# Mutating a nanobody against a Bacteroidota SCO family protein

Target sequence: MKKTIIAVFILLFSLQSCKENKKDTAVTKKEITDLSIYNLPSKWTTQNGNDIELKSLRGNVLVMVMIYTSCKAACPRLVADMRDIEAKLNKNTKKNVKLILVSIDPKTDTPERLKTFAIANKMNQEPWLFLRSSEENTREFAAVLAVNYKQISPVDFSHSNIISVFNPEGELVFQQEGLGVNNEKTIETINKEAEKI

Starting nanobody (VHH, 121 residues): QVQLVESGGGVVQPGRSLRLSCAASGFTGVLLSMGWYRQAPGKQRELVARISFFSGGTNYADSVKGRFTISRDNSKNTMYLQMNSLKPEDTAVYYCAAIIVYSGRERQDYWGQGTQVTVSS

Predicted starting complex, target first:
């Protein structure tokens, strides 16, 4: 009888310990760090007209470039670079990656115009996403990426040609500036971060 | 060539204040964050405070919360640490650190040379 009582007592302590561990794990959900773009409260509209906050993208590797649909010079090359990256990702990696084009010209780049652009460039399906917002949100986001832009005519902008990679927690981990560059390091970084998912 | 230049260290009595500064220069990449770490003799380097140049978000060690305040000036790529109500246990070498992303490279940590803070009666 004394040994049976001791065994029951030990079992109750074990259950308490497991319960506390599960509760502690649930309470200690990984928090967004101060380096994460998911701290930004800005709202964005997709090419399908859906409004999202950037934090809804959490858990994916994000590959971002800023563009405008009226661009006839640099943006075709940036689009080609983004498509080259997509084509060279593993299928398992792609399910955890979003390839995101962010408009610097939200007045012109309505959701409908972004969708037309996406269809024309064969980017109207996973993993592609197009985002636009207000001019203020656009300038804030560009500053975050160190992307400079300036309107130089009614239809054209001068802007930085930068592809940025964010990890699943929304932290910037890599950038590649330039047009028609070797995408090997960008792809390597994307695969490395996606493997952590 | 990234340079992190610390200043503001010195010797003070308990209960007094110091203000540390660190200026980052010599880079063309994105400055994501800066922070202060400290190392007392015979101890491991520990985080004191960090600030995102990205969001302005801050993080403090529990031992300094309510006494130390980190701030930034993005136009000068400079961060500051206001250290109030200093205690003898705050005595350490204080190191500036920065996280920078260059084009074509993964993000990297950079460190300053350190500045001595001594709190003694």
């Amino acid at each position: 009888m004394k040994k049976t009582i001791i065994a029951v007592f030990i079992l109750l302590f074990s259950l308490q310990s497991c319960k506390e561990n599960k509760k502690d794990t649930a309470v200690t959900k990984k928090e967004i760090t101060d380096l994460s773009i998911y701290n930004l409260p800005s709202k964005w509209t997709t090419q399908n007209g859906n409004d999202i906050e950037l934090k809804s993208l959490r858990g994916n590797v994000l590959v971002m470039v800023m563009i405008y649909t009226s661009c006839k010079a640099a943006c075709p090359r940036l689009v080609a670079d983004m498509r080259d990256i997509e084509a060279k990702l593993n299928k398992n990696t792609k399910k955890n990656v979003k390839l995101i084009l962010v408009s610097i010209d939200p007045k012109t780049d309505t959701p409908e115009r972004l969708k037309t652009f996406a269809i024309a460039n064969k980017m109207n399906q996973e993993p592609w996403l197009f985002l636009r917002s207000s001019e203020e949100n656009t300038r804030e986001f560009a500053a975050v990426l160190a992307v400079n832009y300036k309107q130089i005519s009614p239809v054209d902008f001068s802007h930085s040609n930068i592809i940025s990679v964010f990890n699943p927690e929304g932290e910037l981990v890599f950038q590649q500036e330039g047009l028609g560059v070797n995408n090997e390091k960008t792809i390597e970084t994307i695969n490395k971060e996606a493997e952590k998912i | 060539q990234v340079q992190l230049v610390e200043s503001g260290g010195g010797v003070v009595q308990p209960g007094r204040s110091l203000r540390l500064s660190c200026a980052a220069s010599g880079f063309t990449g994105v400055l994501l964050s800066m922070g202060w770490y400290r190392q007392a003799p015979g101890k491991q380097r520990e985080l004191v405070a960090r600030i995102s140049f990205f969001s302005g978000g801050t993080n403090y060690a529990d031992s300094v919360k309510g006494r130390f305040t980190i701030s930034r000036d993005n136009s000068k790529n400079t961060m500051y640490l206001q250290m109030n109500s200093l205690k003898p246990e705050d005595t350490a070498v204080y190191y500036c650190a920065a996280i920078i992303v260059y084009s074509g490279r993964e993000r990297q940590d950079y460190w300053g040379q350190g500045t001595q803070v001594t709190v003694s009666s």

The target is an SCO family protein from Bacteroidota, and the site has two main parts. In one, the acidic target residue D34 leads into a mostly hydrophobic patch formed by L35, S36, I37, L40 and V144, which the binder's CDR2 covers. In the other, target residues E171 to E177 run from a loop into a strand, with the helical residues K185 and K192 nearby. The binder's CDR3 lies along this stretch, while CDR1 rests against target L172.

Predicted structures of the complex and their calculated interface quality underlie every contact and outcome here, so nothing has been measured. Residues are numbered sequentially along each chain, not by an antibody scheme. Each mutant is made from the running best, initially the starting nanobody, and compared with it.

## F54Y+S103K

Binder F54, in CDR2, sits against target L35, S36, I37, L40 and V144. Binder S103, in CDR3, hydrogen-bonds to the backbone of target E177.

Predicted binding is about the same, and neither mutation is kept. The tyrosine hydrogen-bonds to the backbone of target L35, S36 and I37 but leaves L40, and the lysine forms a salt bridge with target E177. Binder G104 loses its hydrogen bond to target K185. The new polar contacts may only repay the cost of shedding water, or the two mutations may offset each other.

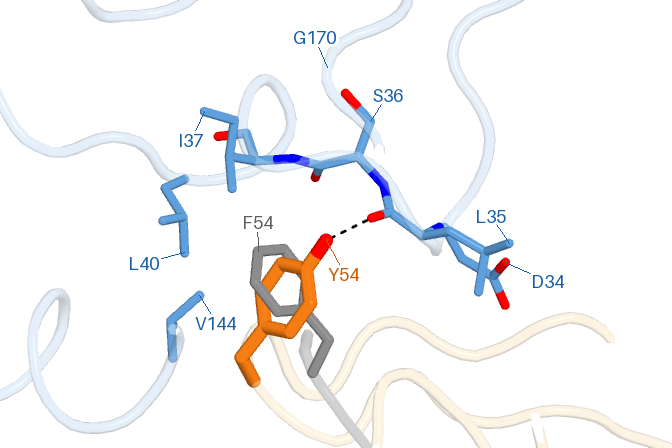
F54Y, with the old side chain in gray, the new one in orange and target residues, including L35, S36, I37, L40 and V144, in blue. Dashes in these pictures mark polar contacts in a single prediction; some don't hold up in repeat predictions, and the text doesn't count them.

## G57A

Binder G57, in CDR2, only grazes target D34, and alanine gives it a methyl group.

The calculation has no real preference, so glycine stays. The alanine rests against target D34, and binder V30 and I99 pick up contacts with target A146 and L35, respectively. The bond from binder G104 to target K185 is lost, and these small changes seem to balance.

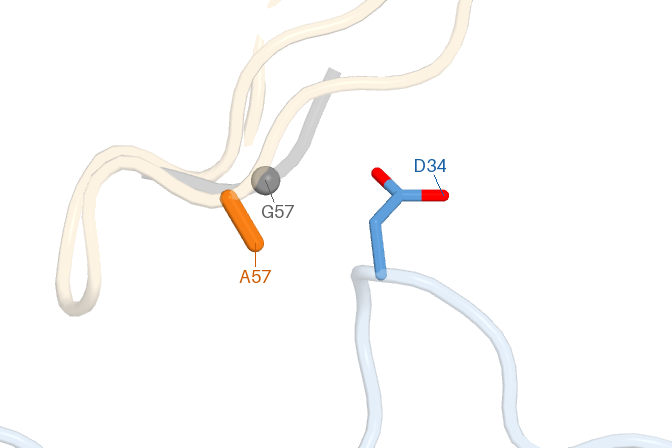
G57A beside target D34.

## R107Y

Binder R107, in CDR3, forms a salt bridge with target E171 and lies against target V173, with which it also shares a backbone hydrogen bond.

With tyrosine here, predicted affinity falls sharply, and the mutation is dropped. The binder cannot be placed reliably, so its new contacts are unknown. A neutral ring cannot supply the charge that pairs with target E171, which is a plausible part of the loss.

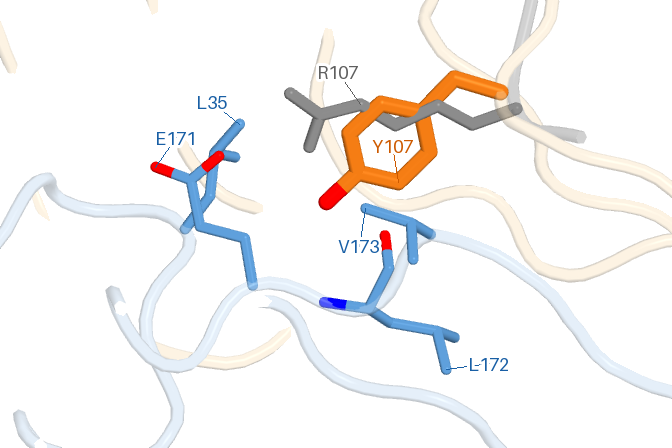
R107Y laid onto the earlier design's pose, near target E171, L172 and V173.

## R107K

Lysine replaces the same binder arginine, offering target E171 and V173 a shorter side chain that is still positive.

This mutant is strongly disfavored by the calculation, and arginine remains. No dependable binding geometry emerges. Charge alone appears insufficient: the position may need arginine's reach, or its flat guanidinium group, which can meet both oxygens of a carboxylate at once.

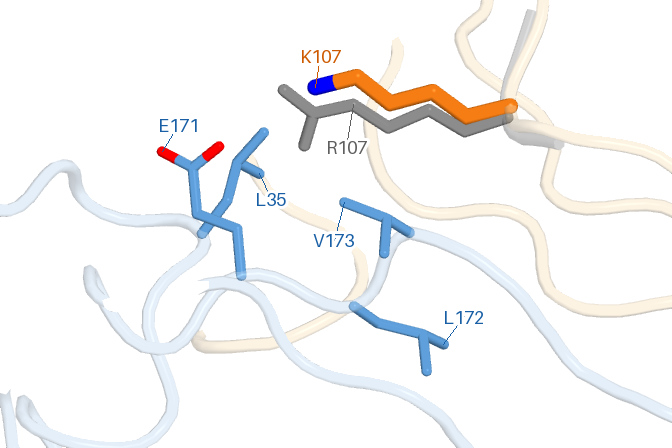
R107K with target L35, E171, L172 and V173.

## G57Y+T58K

Binder G57 and T58 are CDR2 neighbors, each in marginal contact with target D34. The mutations add an aromatic ring and a positive charge.

Predicted binding is weaker, and the pair is set aside. The modelled complex is too uncertain to show contacts. Tyrosine might crowd the loop, or losing the β-branched threonine might unsettle the local backbone, but the effects cannot be separated.

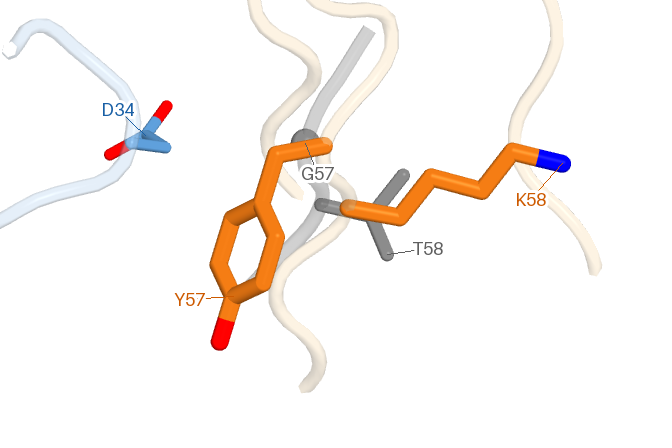
G57Y+T58K near target D34.

## G104I

Binder G104, in CDR3, uses its backbone to hydrogen-bond with target K185 and with the backbone of target Q175. Isoleucine introduces a bulky, branched side chain.

The modelled interface deteriorates severely, so glycine is retained. The prediction settles on no trustworthy placement. Backbone pairing requires a close approach to the target strand, and a side chain probably obstructs that approach or restricts the shape of the loop.

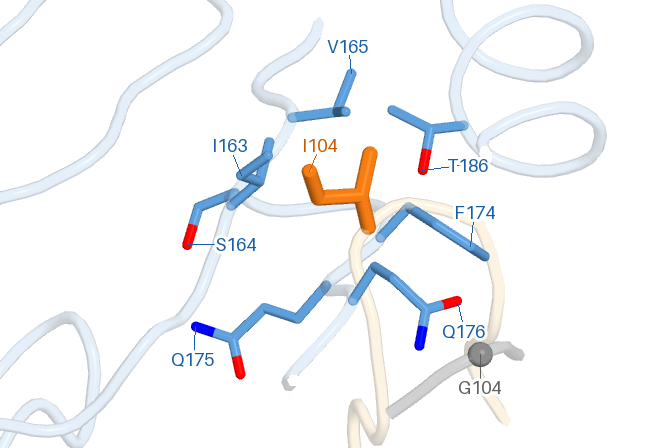
G104I laid onto the earlier design's pose, among target residues including F174, Q175, Q176 and T186.

## G57H

Histidine puts an imidazole ring at binder position 57, where glycine just brushes target D34.

Predicted affinity holds level, and the running best is unchanged. The ring leans on target D34, while the bond from binder G104 to target K185 disappears. Since both alanine and histidine are tolerated, this position seems to have spare room but little to gain from filling it.

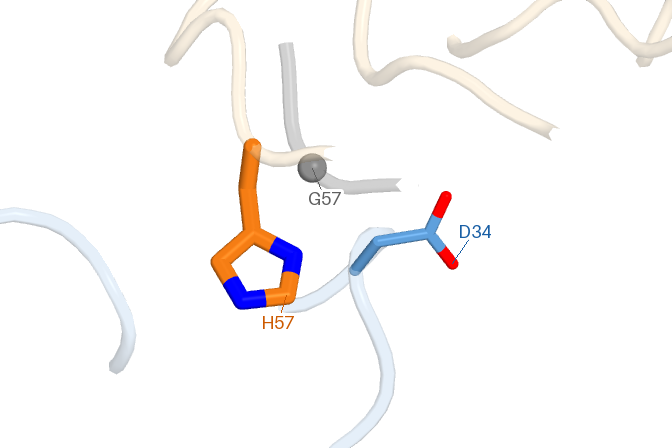
G57H next to target D34.

## R107S

Serine shortens binder R107, the partner of target E171 and V173, to a small, neutral side chain.

Predicted binding is far weaker, and the mutation is discarded. The binder's position is left unresolved. Serine could in principle keep the backbone bond to target V173, as could tyrosine or lysine, so the results together suggest that the arginine side chain helps hold this part of CDR3 in place.

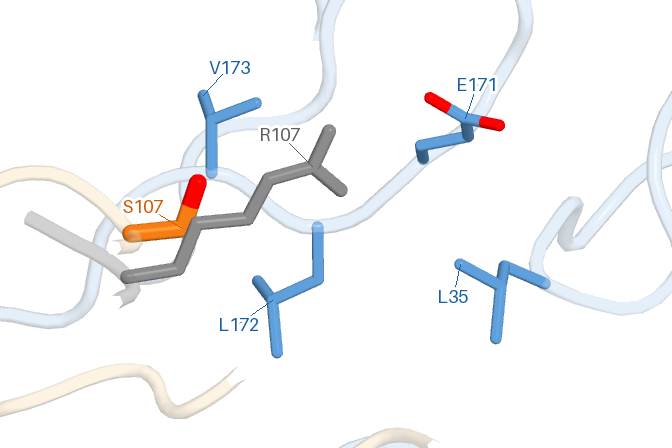
R107S with target L35, E171, L172 and V173.

## R50L

Binder R50, in CDR2, makes a salt bridge with target D34. Leucine is shorter and nonpolar.

The calculation disfavors the change by a wide margin, and R50 stays. There is no reliable complex to inspect. Removing the countercharge for target D34 is a likely cost, although the arginine may also support the shape of the binder's own loops.

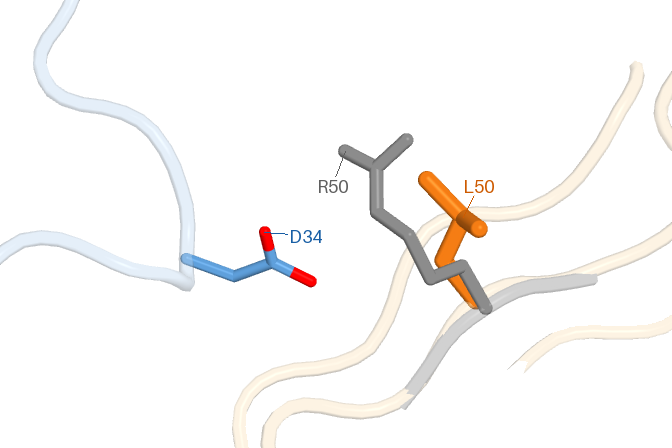
R50L laid onto the earlier design's pose, beside target D34.

## E106S

Binder E106, in CDR3, forms a salt bridge with target K192, and serine removes its charge.

Predicted binding changes little, and the mutation is not carried forward. The serine only skims target V173 and F174, and binder F54 loses contact with target L35. A salt bridge to a flexible lysine is often worth little when water competes for both partners, which may be the case here.

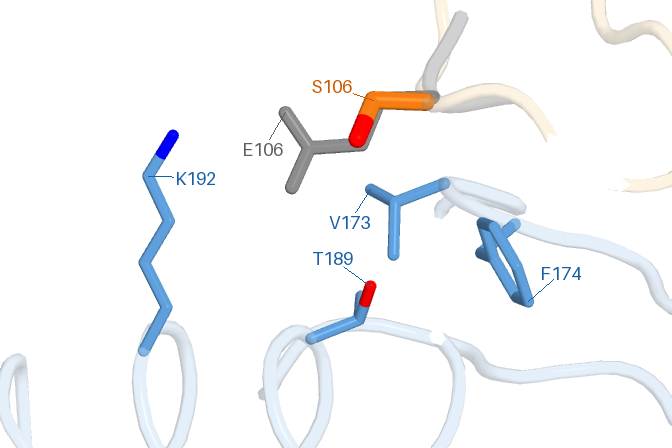
E106S with target V173, F174, T189 and K192.

## S52Y+F53V

In CDR2, binder S52 touches target D34 and hydrogen-bonds to its backbone. Binder F53 has no consistent contact with the target.

The modelled interface improves, and this mutant becomes the running best. The tyrosine spreads over target D34 and L35, while the valine, like its predecessor, makes no lasting contact. Binder S55 now lies against target D34 and gains a hydrogen bond to it, and binder V30 reaches target L145. Binder R50 loses its salt bridge with target D34, and binder G104 its bond to target K185.

Broader coverage by the tyrosine is a plausible cause, but neither mutation is tested alone. The result also suggests that the earlier R50L penalty involves more than one salt bridge, or that the new contacts make up for it.

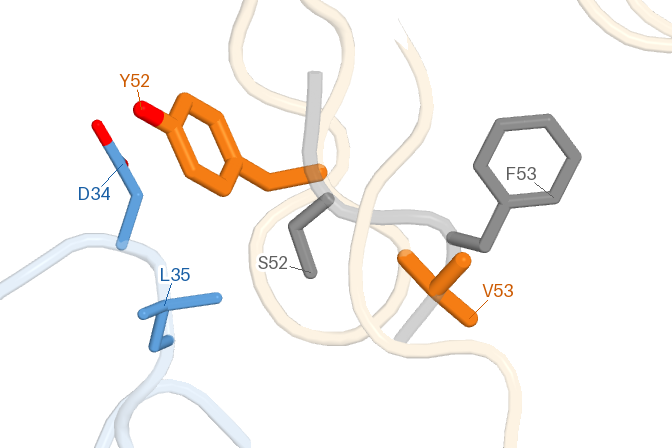
S52Y+F53V with target D34 and L35.

## S103R

Binder S103 hydrogen-bonds to the backbone of target E177. Arginine is much longer and carries a positive charge.

Predicted affinity rises markedly, and S103R joins the running best. The arginine extends along target I162, Q175 and E177, forming a salt bridge with E177 and hydrogen bonds to Q175 and the backbone of A146. Lysine also reaches target E177, with no net gain, so the advantage probably lies in the guanidinium group engaging several partners together. That comparison is imperfect, because S103K comes with F54Y and in an earlier design.

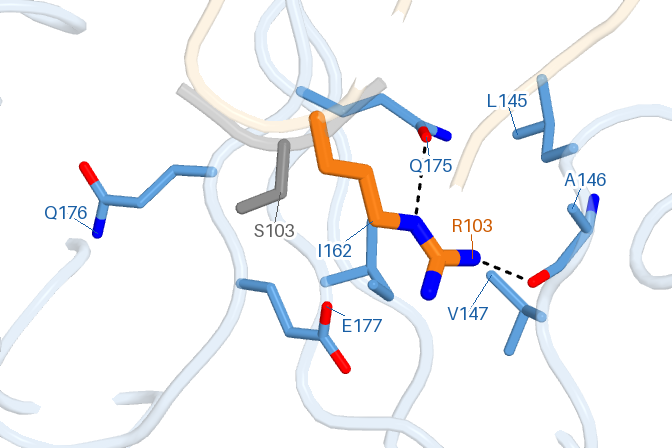
S103R among target residues including A146, I162, Q175 and E177.

## L32T

In the running best, binder L32 of CDR1 makes only glancing contact with target L35 and L172. Threonine is smaller and more polar.

The modelled interface is about as good as before, and leucine stays. The threonine retains just a faint contact with target L35. With so little contact from either residue, this position probably contributes little.

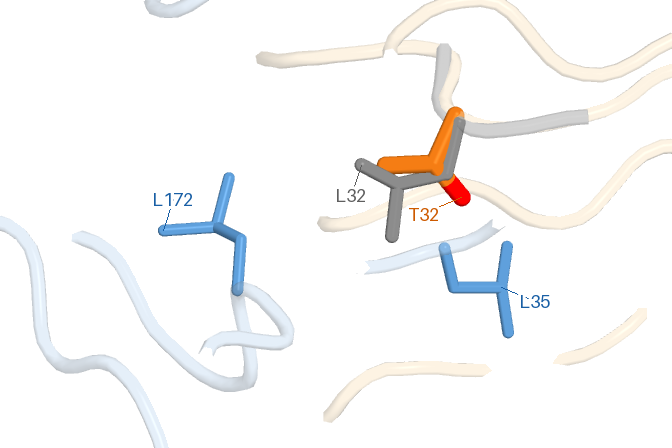
L32T near target L35 and L172.

## S55Y+R103Y

Binder S55 hydrogen-bonds to target D34 and touches both D34 and N39. Binder R103 engages target A146, I162, Q175 and E177.

Predicted affinity falls, and neither tyrosine is adopted. Binder Y55 covers more surface, adding target S36 and L40, but lacks the hydrogen bond to D34. Binder Y103 still lies along target I162, Q175 and E177, without arginine's salt bridge or hydrogen bonds. Surface contact apparently does not replace these polar interactions, though each mutation's share of the loss is unknown.

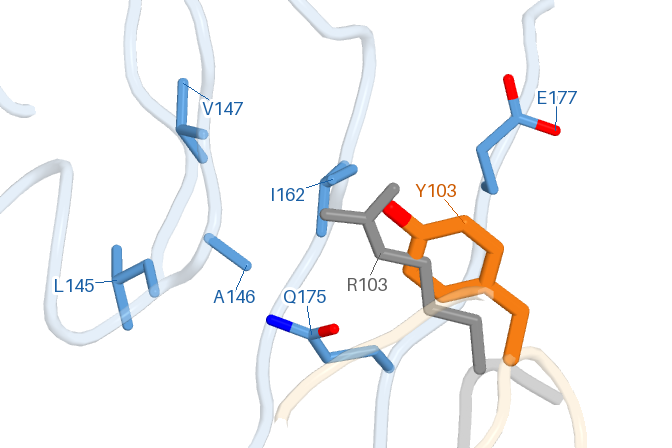
R103Y among target residues including A146, I162, Q175 and E177.

## F54I

Binder F54 now contacts target S36, I37 and V144. Isoleucine exchanges its flat ring for a branched aliphatic side chain.

The mutation is favored by the calculation and enters the running best. The isoleucine keeps those contacts and adds target L40, while binder R107 gains a hydrogen bond to the backbone of target L172. The more compact side chain seems to fit better among the target's own aliphatic residues, a reminder that shape can matter more than size.

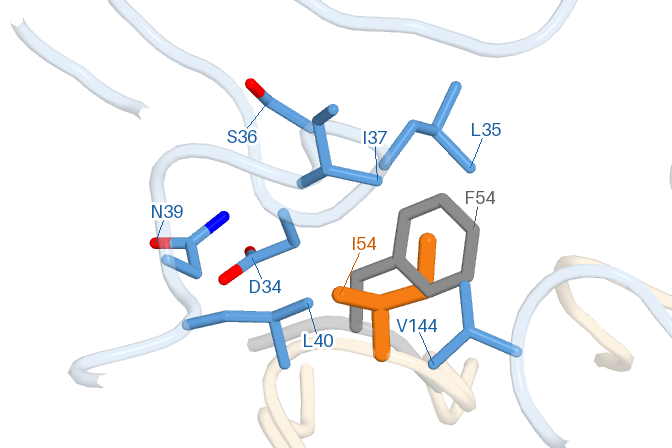
F54I with target residues including S36, I37, L40 and V144.

## I54R

Binder I54 nestles against target S36, I37, L40 and V144. Arginine brings length and charge to this position.

Predicted binding is much weaker, so isoleucine is kept. The calculation gives no credible arrangement of the two proteins. The likely problem is burying a charge against mostly nonpolar side chains, a cost that phenylalanine, tyrosine and isoleucine all avoid.

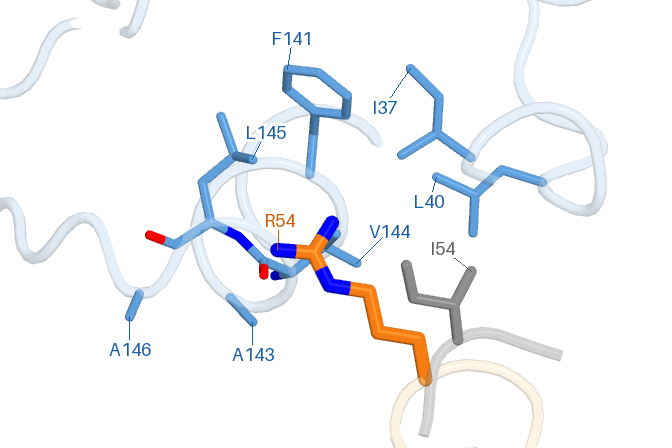
I54R laid onto the earlier design's pose, near target residues including I37, L40, F141 and V144.

## R107H

Binder R107 now lies against target E171 and V173, with a salt bridge to E171 and hydrogen bonds to the backbones of L172 and V173. Histidine is shorter and mostly uncharged at neutral pH.

The modelled interface deteriorates greatly, and the running best stands. The histidine makes none of those bonds and scarcely reaches target L172 and V173. Binder I54 loses contact with target S36, and binder R103 no longer lies against target Q175. Hydrogen bonds return from binder S55 to the target D34 backbone and from binder G104 to target K185, but apparently cannot compensate. Arginine's combination of length, charge and bonding geometry again seems necessary.

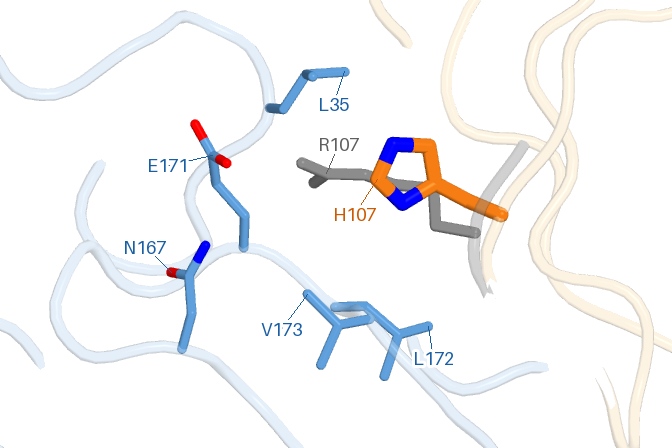
R107H with target residues including E171, L172 and V173.

## G104A

Binder G104 pairs its backbone with that of target Q175. Alanine adds a single methyl group.

Predicted affinity drops steeply, and the mutation is not kept. The binder adopts a different pose, in which the alanine touches target L145 and the bond to target Q175 is gone. Taken with G104I, this suggests that even a small side chain is too much, whether for lack of space or because the loop needs backbone angles that suit glycine.

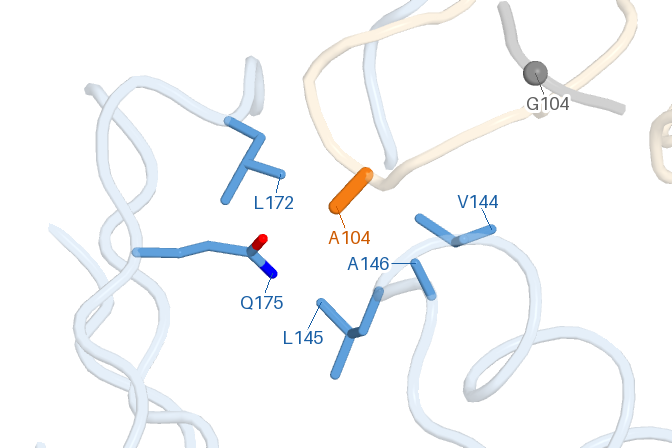
G104A, with the earlier binder laid onto the mutant's pose, near target V144, L145, A146, L172 and Q175.

## S52Y+F53V+F54I+S103R

The overall best design has this sequence: QVQLVESGGGVVQPGRSLRLSCAASGFTGVLLSMGWYRQAPGKQRELVARIYVISGGTNYADSVKGRFTISRDNSKNTMYLQMNSLKPEDTAVYYCAAIIVYRGRERQDYWGQGTQVTVSS

Its predicted binding is far stronger than that of the starting nanobody, and its interface is modelled with confidence.

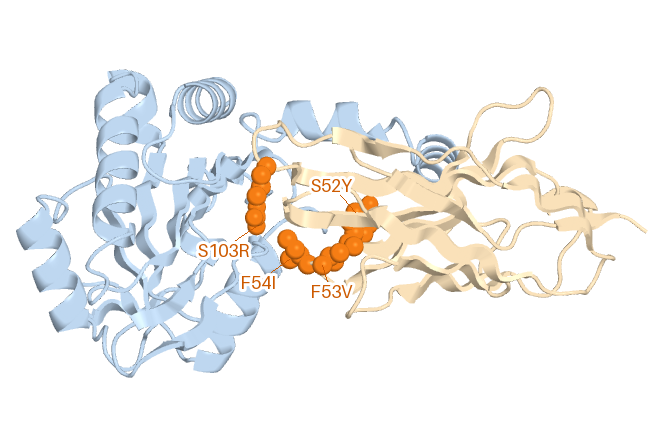
The whole final complex, with the target in pale blue, the binder in pale orange and the side chains that differ from the start as orange spheres.

## What this target wants from a binder

Along the target strand, the predictions favor backbone pairing with an arginine at each end. Binder R103 engages target E177, Q175 and A146, and binder R107 holds target E171 through V173. Between them, binder G104 pairs with target Q175, while the unmutated binder V101 covers target L172 through Q175.

On the other part of the site, they favor a compact hydrophobic residue at binder position 54, with isoleucine the best of those tried against target I37, L40 and V144. Around target D34 and L35, the preferred binder has Y52, introduced together with V53, and a hydrogen-bonding S55. Binder R50 is worth keeping, although its salt bridge is absent from the final model.

The calculations argue against replacing binder R107, even with lysine, adding a side chain at 104, putting arginine at 54 or putting leucine at 50. They also disfavor the pairs G57Y+T58K and S55Y+R103Y. Binder positions 32, 57 and 106 tolerate the single mutations tried, with no predicted gain.